# Reading a nanobody's interface with a LytTR family protein

The target, a LytTR family DNA-binding domain-containing protein from an unclassified Bifidobacterium (possibly one domain of it): MNVDFQSDSDLRNDQIRVVVHAAKPTGEVTRLLRGIAALEQEVSSIVSVQSGGRLEVVRKNDIVAIEIDGELLLLKIFDSDAQQYRDNASAEPASEEPVSSPRIRTLAIKDGLAHFAKCLSKADFVRVSRQVIINLRYLQSLEISYSGNMMAKLSGGVTETVSRHYVTNLRKLLGA

The starting nanobody (VHH): EVQLVESGGGLVQAGGSLRLSCVASGIIVAVTEIAWYRQPPGNERDWVATIYRDKIKYADSVKGRFTVSRDNAKNTLYLQMNSLEPEDTATYYCWDEPRRIWGQGTLVTVSS

Computed backbone of the complex, before any changes:
Amino acid sequence: MNVDFQSDSDLRNDQIRVVVHAAKPTGEVTRLLRGIAALEQEVSSIVSVQSGGRLEVVRKNDIVAIEIDGELLLLKIFDSDAQQYRDNASAEPASEEPVSSPRIRTLAIKDGLAHFAKCLSKADFVRVSRQVIINLRYLQSLEISYSGNMMAKLSGGVTETVSRHYVTNLRKLLGA
Amino acid sequence: EVQLVESGGGLVQAGGSLRLSCVASGIIVAVTEIAWYRQPPGNERDWVATIYRDKIKYADSVKGRFTVSRDNAKNTLYLQMNSLEPEDTATYYCWDEPRRIWGQGTLVTVSS
């Protein structure tokens, strides 16, 4: 069995199209298709993006915020593994090197904000300006700012301006 | 700083009820994924229930007996525990899923 990859720019970044070529639709083909369908549940929680010449796999729920920066999108990714780093081989209590500071990893990708957002849950990822989408899971506070704008403070020290035109929708999602 | 403070634990007779609270600061309970876990004496932590926005899921062992709710104005999560059994004896914890933060826990002891 040969397995190949083909890029298709018409697909969303979280979309995968699988084509099985075989001479006949045998029981082996049917079992293979069922196996692929079972894997789809795991794949739908991730997105593959190209950044710096690398293919990166990102969990959607780890994306804290998405910003336009010129022709690029900046994905701000919460590094949950950094908070779980401990020396389990040590006989001493694990608190010897307790680093509880969350870390944000930034990926730059070439995509449009609206196009990339099609792969994201609109219940979880909310537009807060023309340039910014935030993940509500990481929202820590929403503070008054200048001229009817607000400042969203997110995990990992990330801050984003909520433009006044987006404030009403954001407050509604928070149950206000 | 994110902080989760559980309370409401205590000693209760089998068949009784207890309500636990988890007061949160530094997060917004209305929009984040928060769970209850419990750790029976000498055992690992077991998942109990999760609330995320308008979705609530329960472990099979507590379904129908335990109810999760929250008060967004108080930024507080609740666990109503009914028809308690000795096997429910554990330290109960809040868990902030996105940030991987535990509360301090509150002890529940169910006597026969």

Numbering is sequential along each chain and follows no antibody scheme. In the binder's CDR1, I28 lies against target L139 and Q140, and V31 against target L136 and L174. Binder T32 hydrogen-bonds to the backbone of target R137, whose side chain forms a salt bridge with binder E33.

In CDR2, Y52 touches target R137 and hydrogen-bonds to target D124, while R53 bonds to the backbone of target A123. In CDR3, P98 rests on target R137 and Y138, R99 hydrogen-bonds to their backbone and to target S155, and R100 meets target S80.

All structures and changes in binding here are predictions, with nothing measured. Each mutant is compared with its parent, the best design so far.

## 1. Y52W+P98N

What follows from enlarging a CDR2 aromatic and replacing the CDR3 proline with asparagine? Predicted affinity decreases sharply. The mutant cannot be placed reliably, so its contacts are unknown. Tryptophan lacks tyrosine's hydroxyl for bonding to target D124, and asparagine may loosen the loop over target R137 and Y138, but these effects cannot be separated.

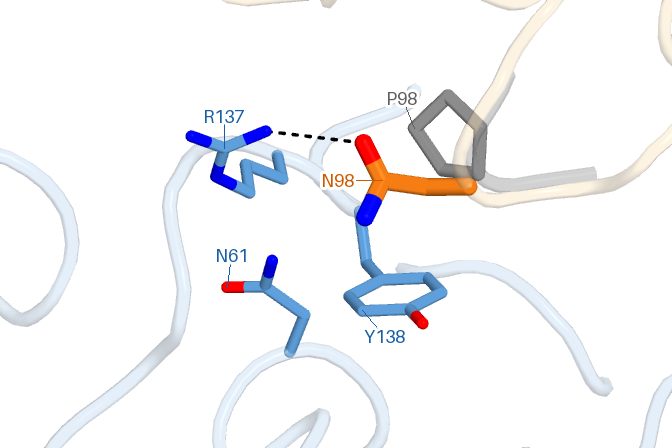
P98N beside target N61, R137 and Y138, with the old side chain gray, the new one orange and target residues blue. These views use one predicted model apiece and draw its polar contacts as dashes; the text counts only contacts that most of the models share.

## 2. R53M+R100S

How does the binder fare with neutral residues replacing arginines in CDR2 and CDR3? It suffers a large predicted loss, and its position becomes uncertain. Methionine's side chain cannot donate a hydrogen bond to the backbone of target A123, and serine may be too short to reach target S80. Either could matter.

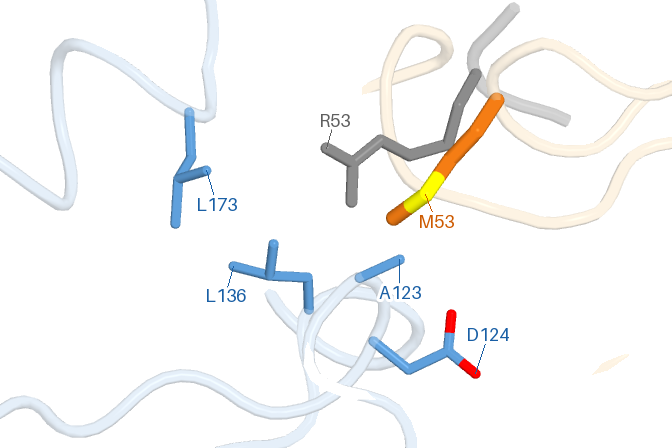
R53M near target A123, D124, L136 and L173.

## 3. R99Y

Can tyrosine stand in for this CDR3 arginine? Predicted affinity falls steeply. The parent's R99 lies against target Y138 while hydrogen-bonding to target S155 and the backbone of R137 and Y138. No dependable model of the new complex emerges, but a rigid ring probably cannot reproduce those bonds.

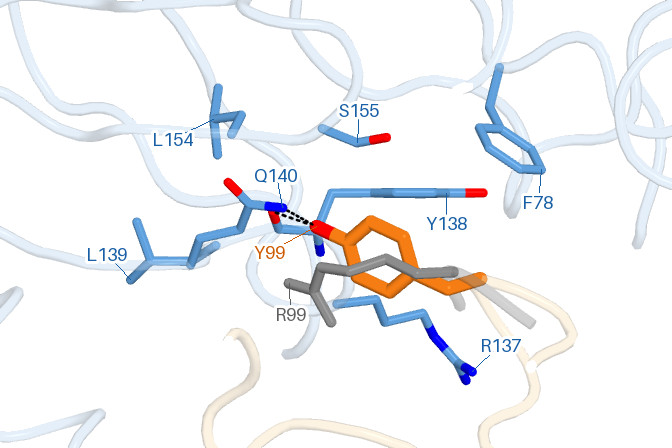
R99Y among target F78, R137, Y138 and S155.

## 4. R99A

What about alanine at the same position? Again the predicted loss is large, with no trustworthy placement. A methyl group has neither arginine's reach nor its hydrogen-bond donors. Since both bulky and small replacements lose, the site seems to depend on arginine's particular chemistry.

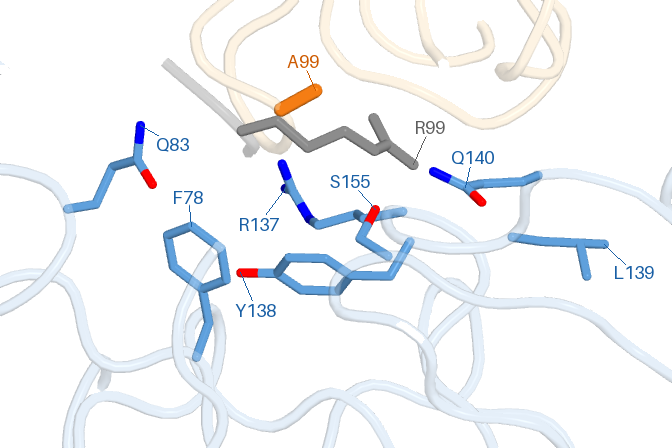
R99A with target F78, R137, Y138 and S155.

## 5. V31L

What does one more carbon do at this CDR1 position? Predicted affinity increases, and the mutant becomes the parent. Leucine keeps valine's contacts with target L136 and L174 and adds L139, plausibly filling this hydrophobic patch better. The binder also shifts: its Y52 gains a hydrogen bond to target R137 and its R99 settles against target S155, while its T32 loses the bond to the target backbone.

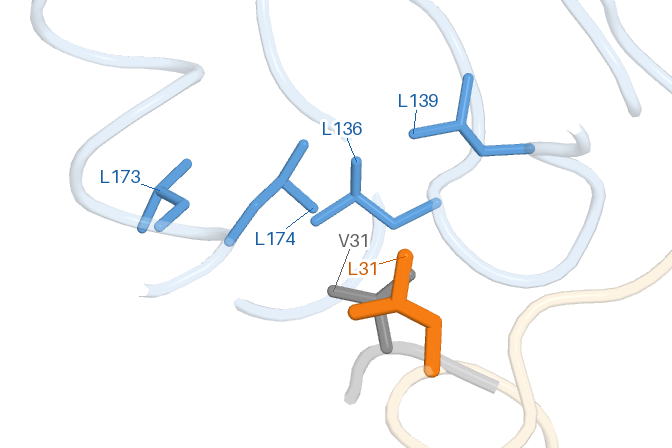
V31L among target L136, L139, L173 and L174.

## 6. L31W

And if that side chain grows to tryptophan? The result is a predicted loss. The ring keeps target L139 and L174 but trades L136 for the polar Q140 and S141. As the binder moves, its I28 leaves target L139, its Y52 loses the bond to target R137, and its R53 loses a salt bridge with target D124. The ring appears to fit the patch less well than leucine.

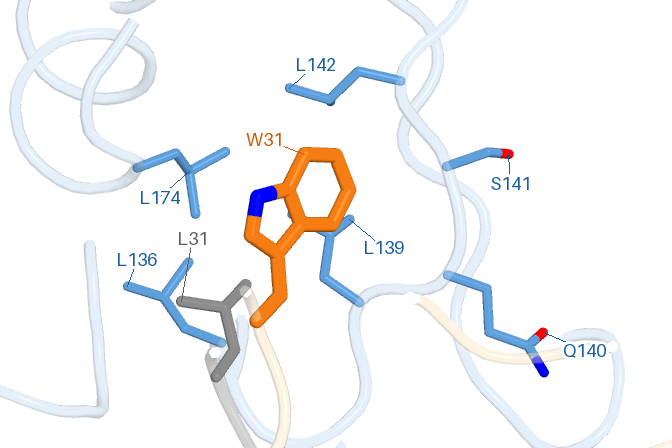
L31W beside target L136, L139, Q140, S141 and L174.

## 7. G26Y+R100E

What comes of a tyrosine in CDR1 together with a charge reversal in CDR3? Predicted affinity drops far below the parent's. In the parent, the G26 backbone hydrogen-bonds to target Q140, and R100 touches target S80 near the positive target R59. Glutamate might seem suited to that neighbor, yet the mutant has no reliable placement, leaving the cause unresolved.

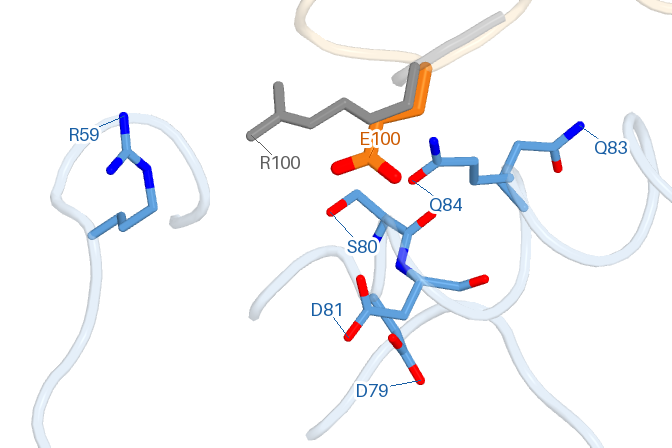
R100E laid onto the parent's pose, near target R59, D79, S80 and D81.

## 8. G26L

How does leucine alone do in place of that CDR1 glycine? It brings a predicted gain and is carried forward with V31L. Where glycine offers a backbone hydrogen bond, leucine lays a side chain against target Q140, and the added surface may explain the gain. The binder shifts, giving up the bond from its Y52 to target R137 and the packing of its R99 against target S155.

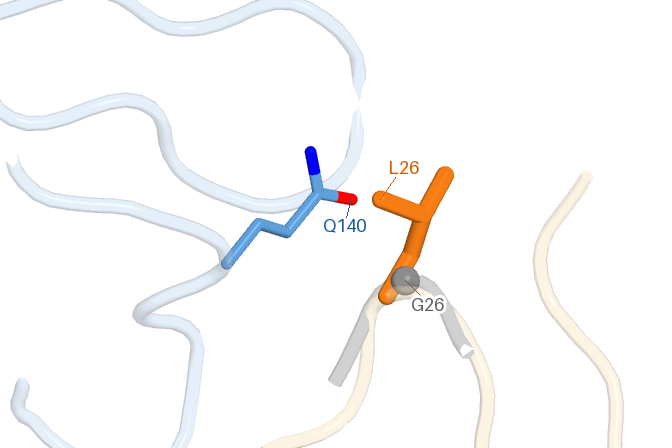
G26L next to target Q140.

## 9. E33Y+R99K

What happens when a CDR1 glutamate becomes tyrosine and a CDR3 arginine becomes lysine? A large predicted loss follows, and the complex cannot be modelled with confidence. Tyrosine cannot keep the salt bridge to target R137. Lysine retains the charge but lacks arginine's flat, branched tip, which likely helps it lie against target F78 and Y138 while bonding to S155 and the R137 backbone. Neither substitution is tested alone.

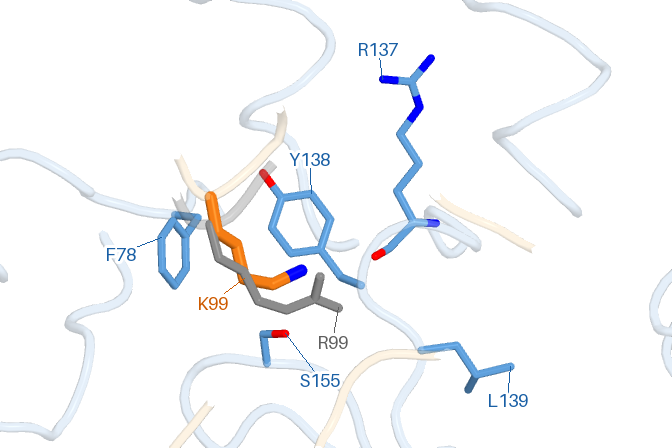
R99K among target F78, R137, Y138 and S155.

## 10. E97I

Does it matter if this CDR3 glutamate turns hydrophobic? Predicted affinity is essentially unchanged, and the parent stays. Binder E97 forms a salt bridge with target R137, whereas isoleucine makes no lasting contact. That bridge seems dispensable, perhaps because binder E33 already pairs with the same arginine.

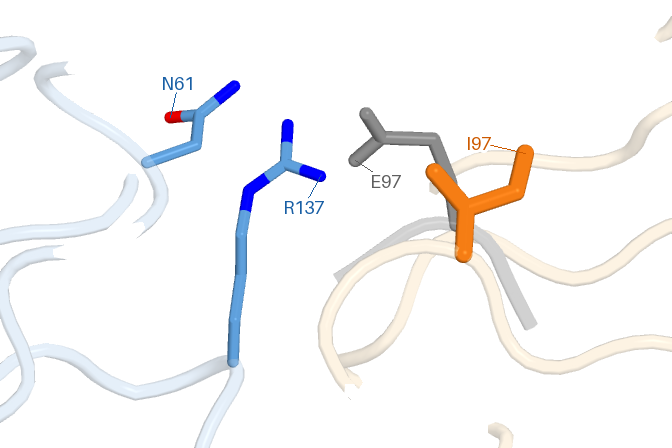
E97I near target N61 and R137.

## 11. V29I+Y52H

What is the effect of isoleucine in CDR1 combined with a smaller ring in CDR2? Predicted affinity increases, and both substitutions join the parent. Binder position 29 has no consistent target contact before or after. Histidine keeps tyrosine's bond to target D124 and contact with R137, and adds a hydrogen bond to R137. With a shift in pose, binder R99 again nestles against target S155. The contacts point to histidine, but a contribution from V29I cannot be excluded.

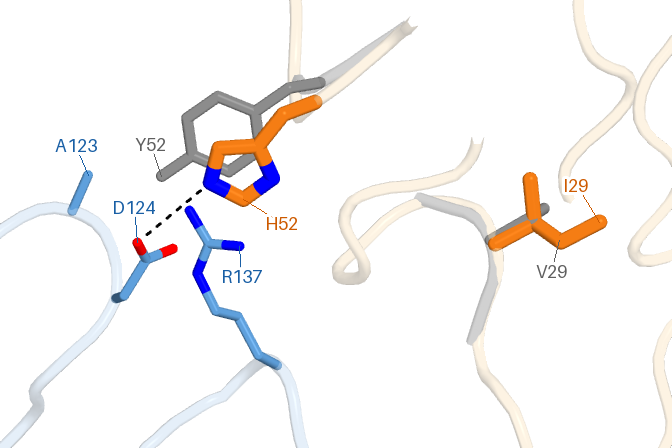
V29I+Y52H with target A123, D124 and R137.

## 12. H52Q+P98I

Can glutamine replace that histidine while isoleucine replaces the CDR3 proline? The predicted loss is large. Glutamine only grazes target R137, without histidine's bonds to it and D124. Isoleucine preserves proline's contacts and adds target N61, but binder E33 loses its salt bridge and binder R99 its packing against target S155. A disrupted polar network around target R137 is a likely cause.

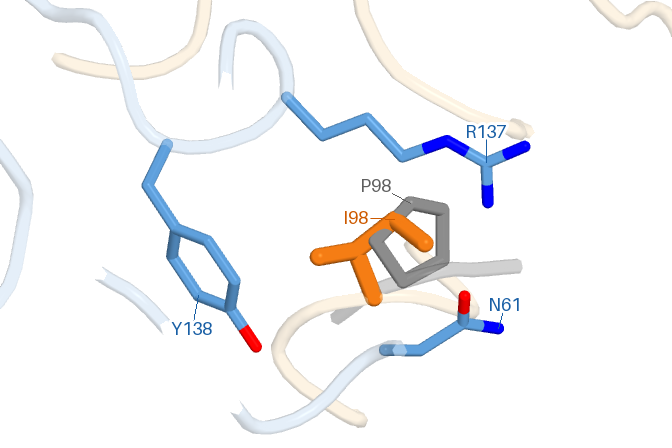
P98I beside target N61, R137 and Y138.

## 13. H52K

What does a positive charge do at this CDR2 position? Predicted affinity decreases. Lysine replaces histidine's hydrogen bonds with a salt bridge to target D124, but sits close to the equally positive target R137. Binder E97 gains a bridge to that arginine, while binder R99 loses its packing against target S155. Repulsion and lost contacts probably outweigh the new charge pairs.

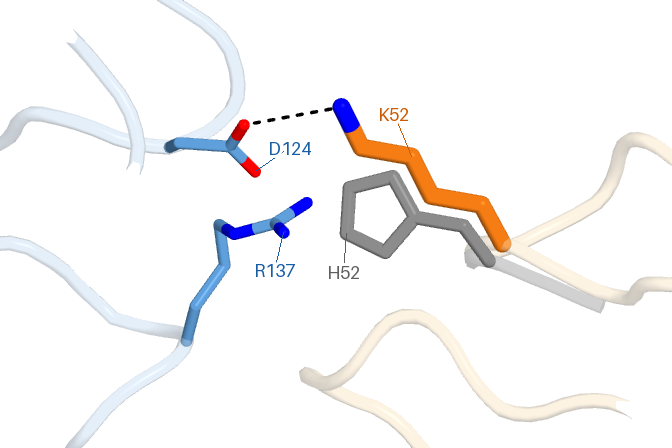
H52K with target D124 and R137.

## 14. L26T+L31V

What if both introduced CDR1 leucines become smaller, branched residues? Predicted affinity decreases greatly. Threonine hardly reaches target Q140, where leucine provides both packing and a backbone hydrogen bond, and valine loses target L139. Binder R53 gains a bond to the backbone of target L173, while binder R99 no longer presses against target S155. The loss agrees with each leucine's earlier individual gain.

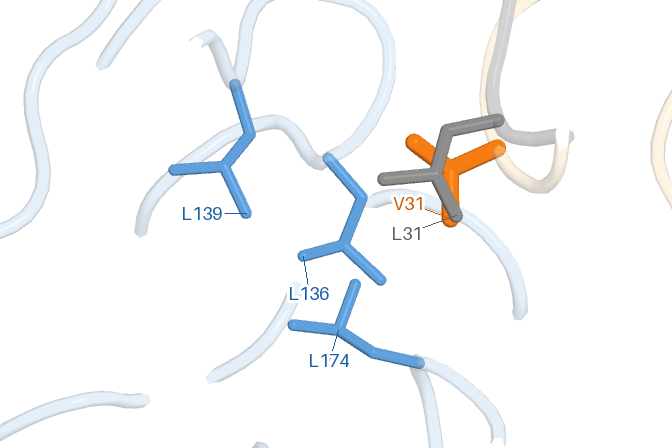
L31V among target L136, L139 and L174.

## 15. H52W+P98W

How do tryptophans in both CDR2 and CDR3 fare? They produce a steep predicted loss, with no credible binding arrangement. The parent's H52 and P98 both touch target R137, so two bulky rings may crowd it and disturb the bonds to target D124 and Y138.

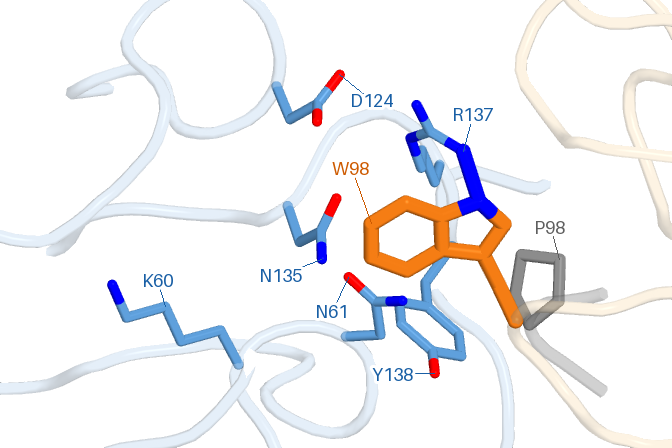
P98W near target N61, N135, R137 and Y138.

## 16. L31V+P98N

What results from restoring valine in CDR1 while placing asparagine in CDR3? Predicted affinity goes down. Valine again loses target L139. Asparagine stays against target R137 and Y138, and bonds to R137 and the backbone of target N61, but proline's backbone bond to Y138 disappears. The binder shifts, bringing its R53 against target A123 and undoing its R99 packing against target S155. The new bonds apparently do not make up for what is lost, though asparagine's own effect is unknown.

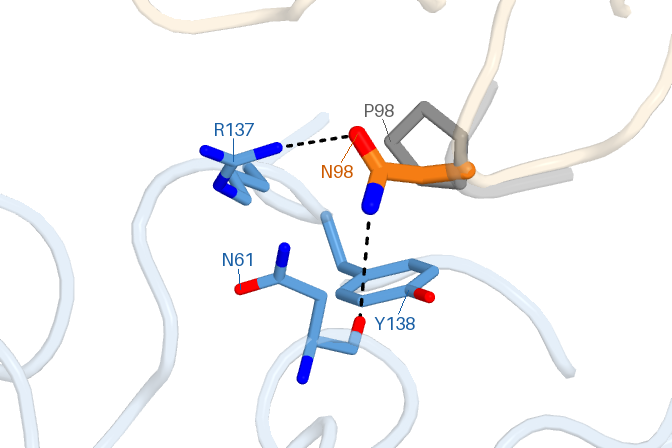
P98N with target N61, R137 and Y138.

## 17. L31W

Does tryptophan at this CDR1 position behave differently in the present parent? It again gives a predicted loss. This time it keeps target L136 and L174 and reaches L173, but loses L139. In neither setting does it touch target L136, L139 and L174 together, which may be leucine's advantage.

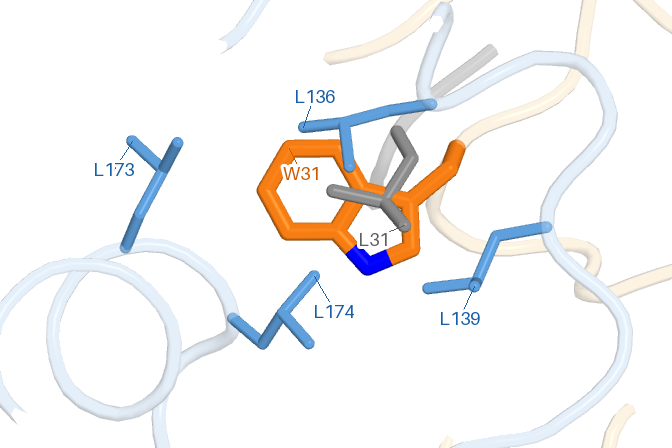
L31W among target L136, L139, L173 and L174.

## The resulting design

The best design is mutant 11, carrying G26L+V29I+V31L+Y52H, with a confidently modelled interface and a large predicted gain over the start.

Its sequence: EVQLVESGGGLVQAGGSLRLSCVASLIIIALTEIAWYRQPPGNERDWVATIHRDKIKYADSVKGRFTVSRDNAKNTLYLQMNSLEPEDTATYYCWDEPRRIWGQGTLVTVSS

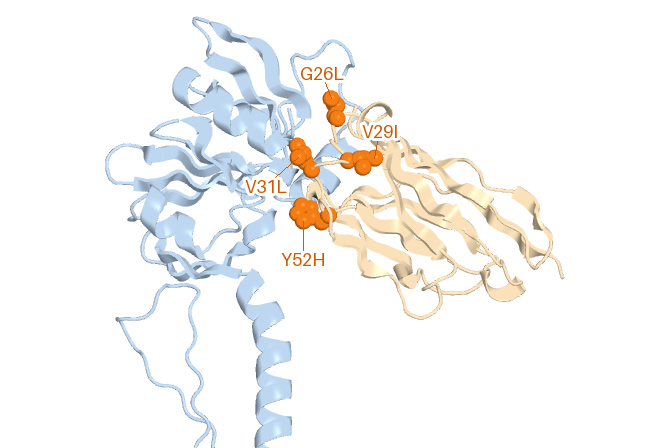
The whole final complex, with the target pale blue, the binder pale orange and the side chains of G26L+V29I+V31L+Y52H as orange spheres.

## What this target wants

In CDR1, the predictions favor medium-sized hydrophobic side chains: leucine at binder position 31 across target L136, L139 and L174, and leucine at 26 against target Q140, beside the unchanged binder I28.

Around target R137, they favor a polar arrangement, with binder E33 supplying a salt bridge and binder H52 hydrogen-bonding to both target R137 and D124. The evidence for E33, and for histidine over tyrosine, comes from paired substitutions. The salt bridge from binder E97 appears optional.

In CDR3, the clearest preference is for arginine at 99, against target F78, Y138, S155 and the R137 backbone. Binder P98 and R100, and R53 in CDR2, also seem worth keeping, though each is changed only alongside another residue. In the final model, R100 bonds to target D62 and S80 despite the nearby target R59.

The predictions argue against valine or tryptophan at binder position 31, lysine at 52, and tyrosine or alanine at 99.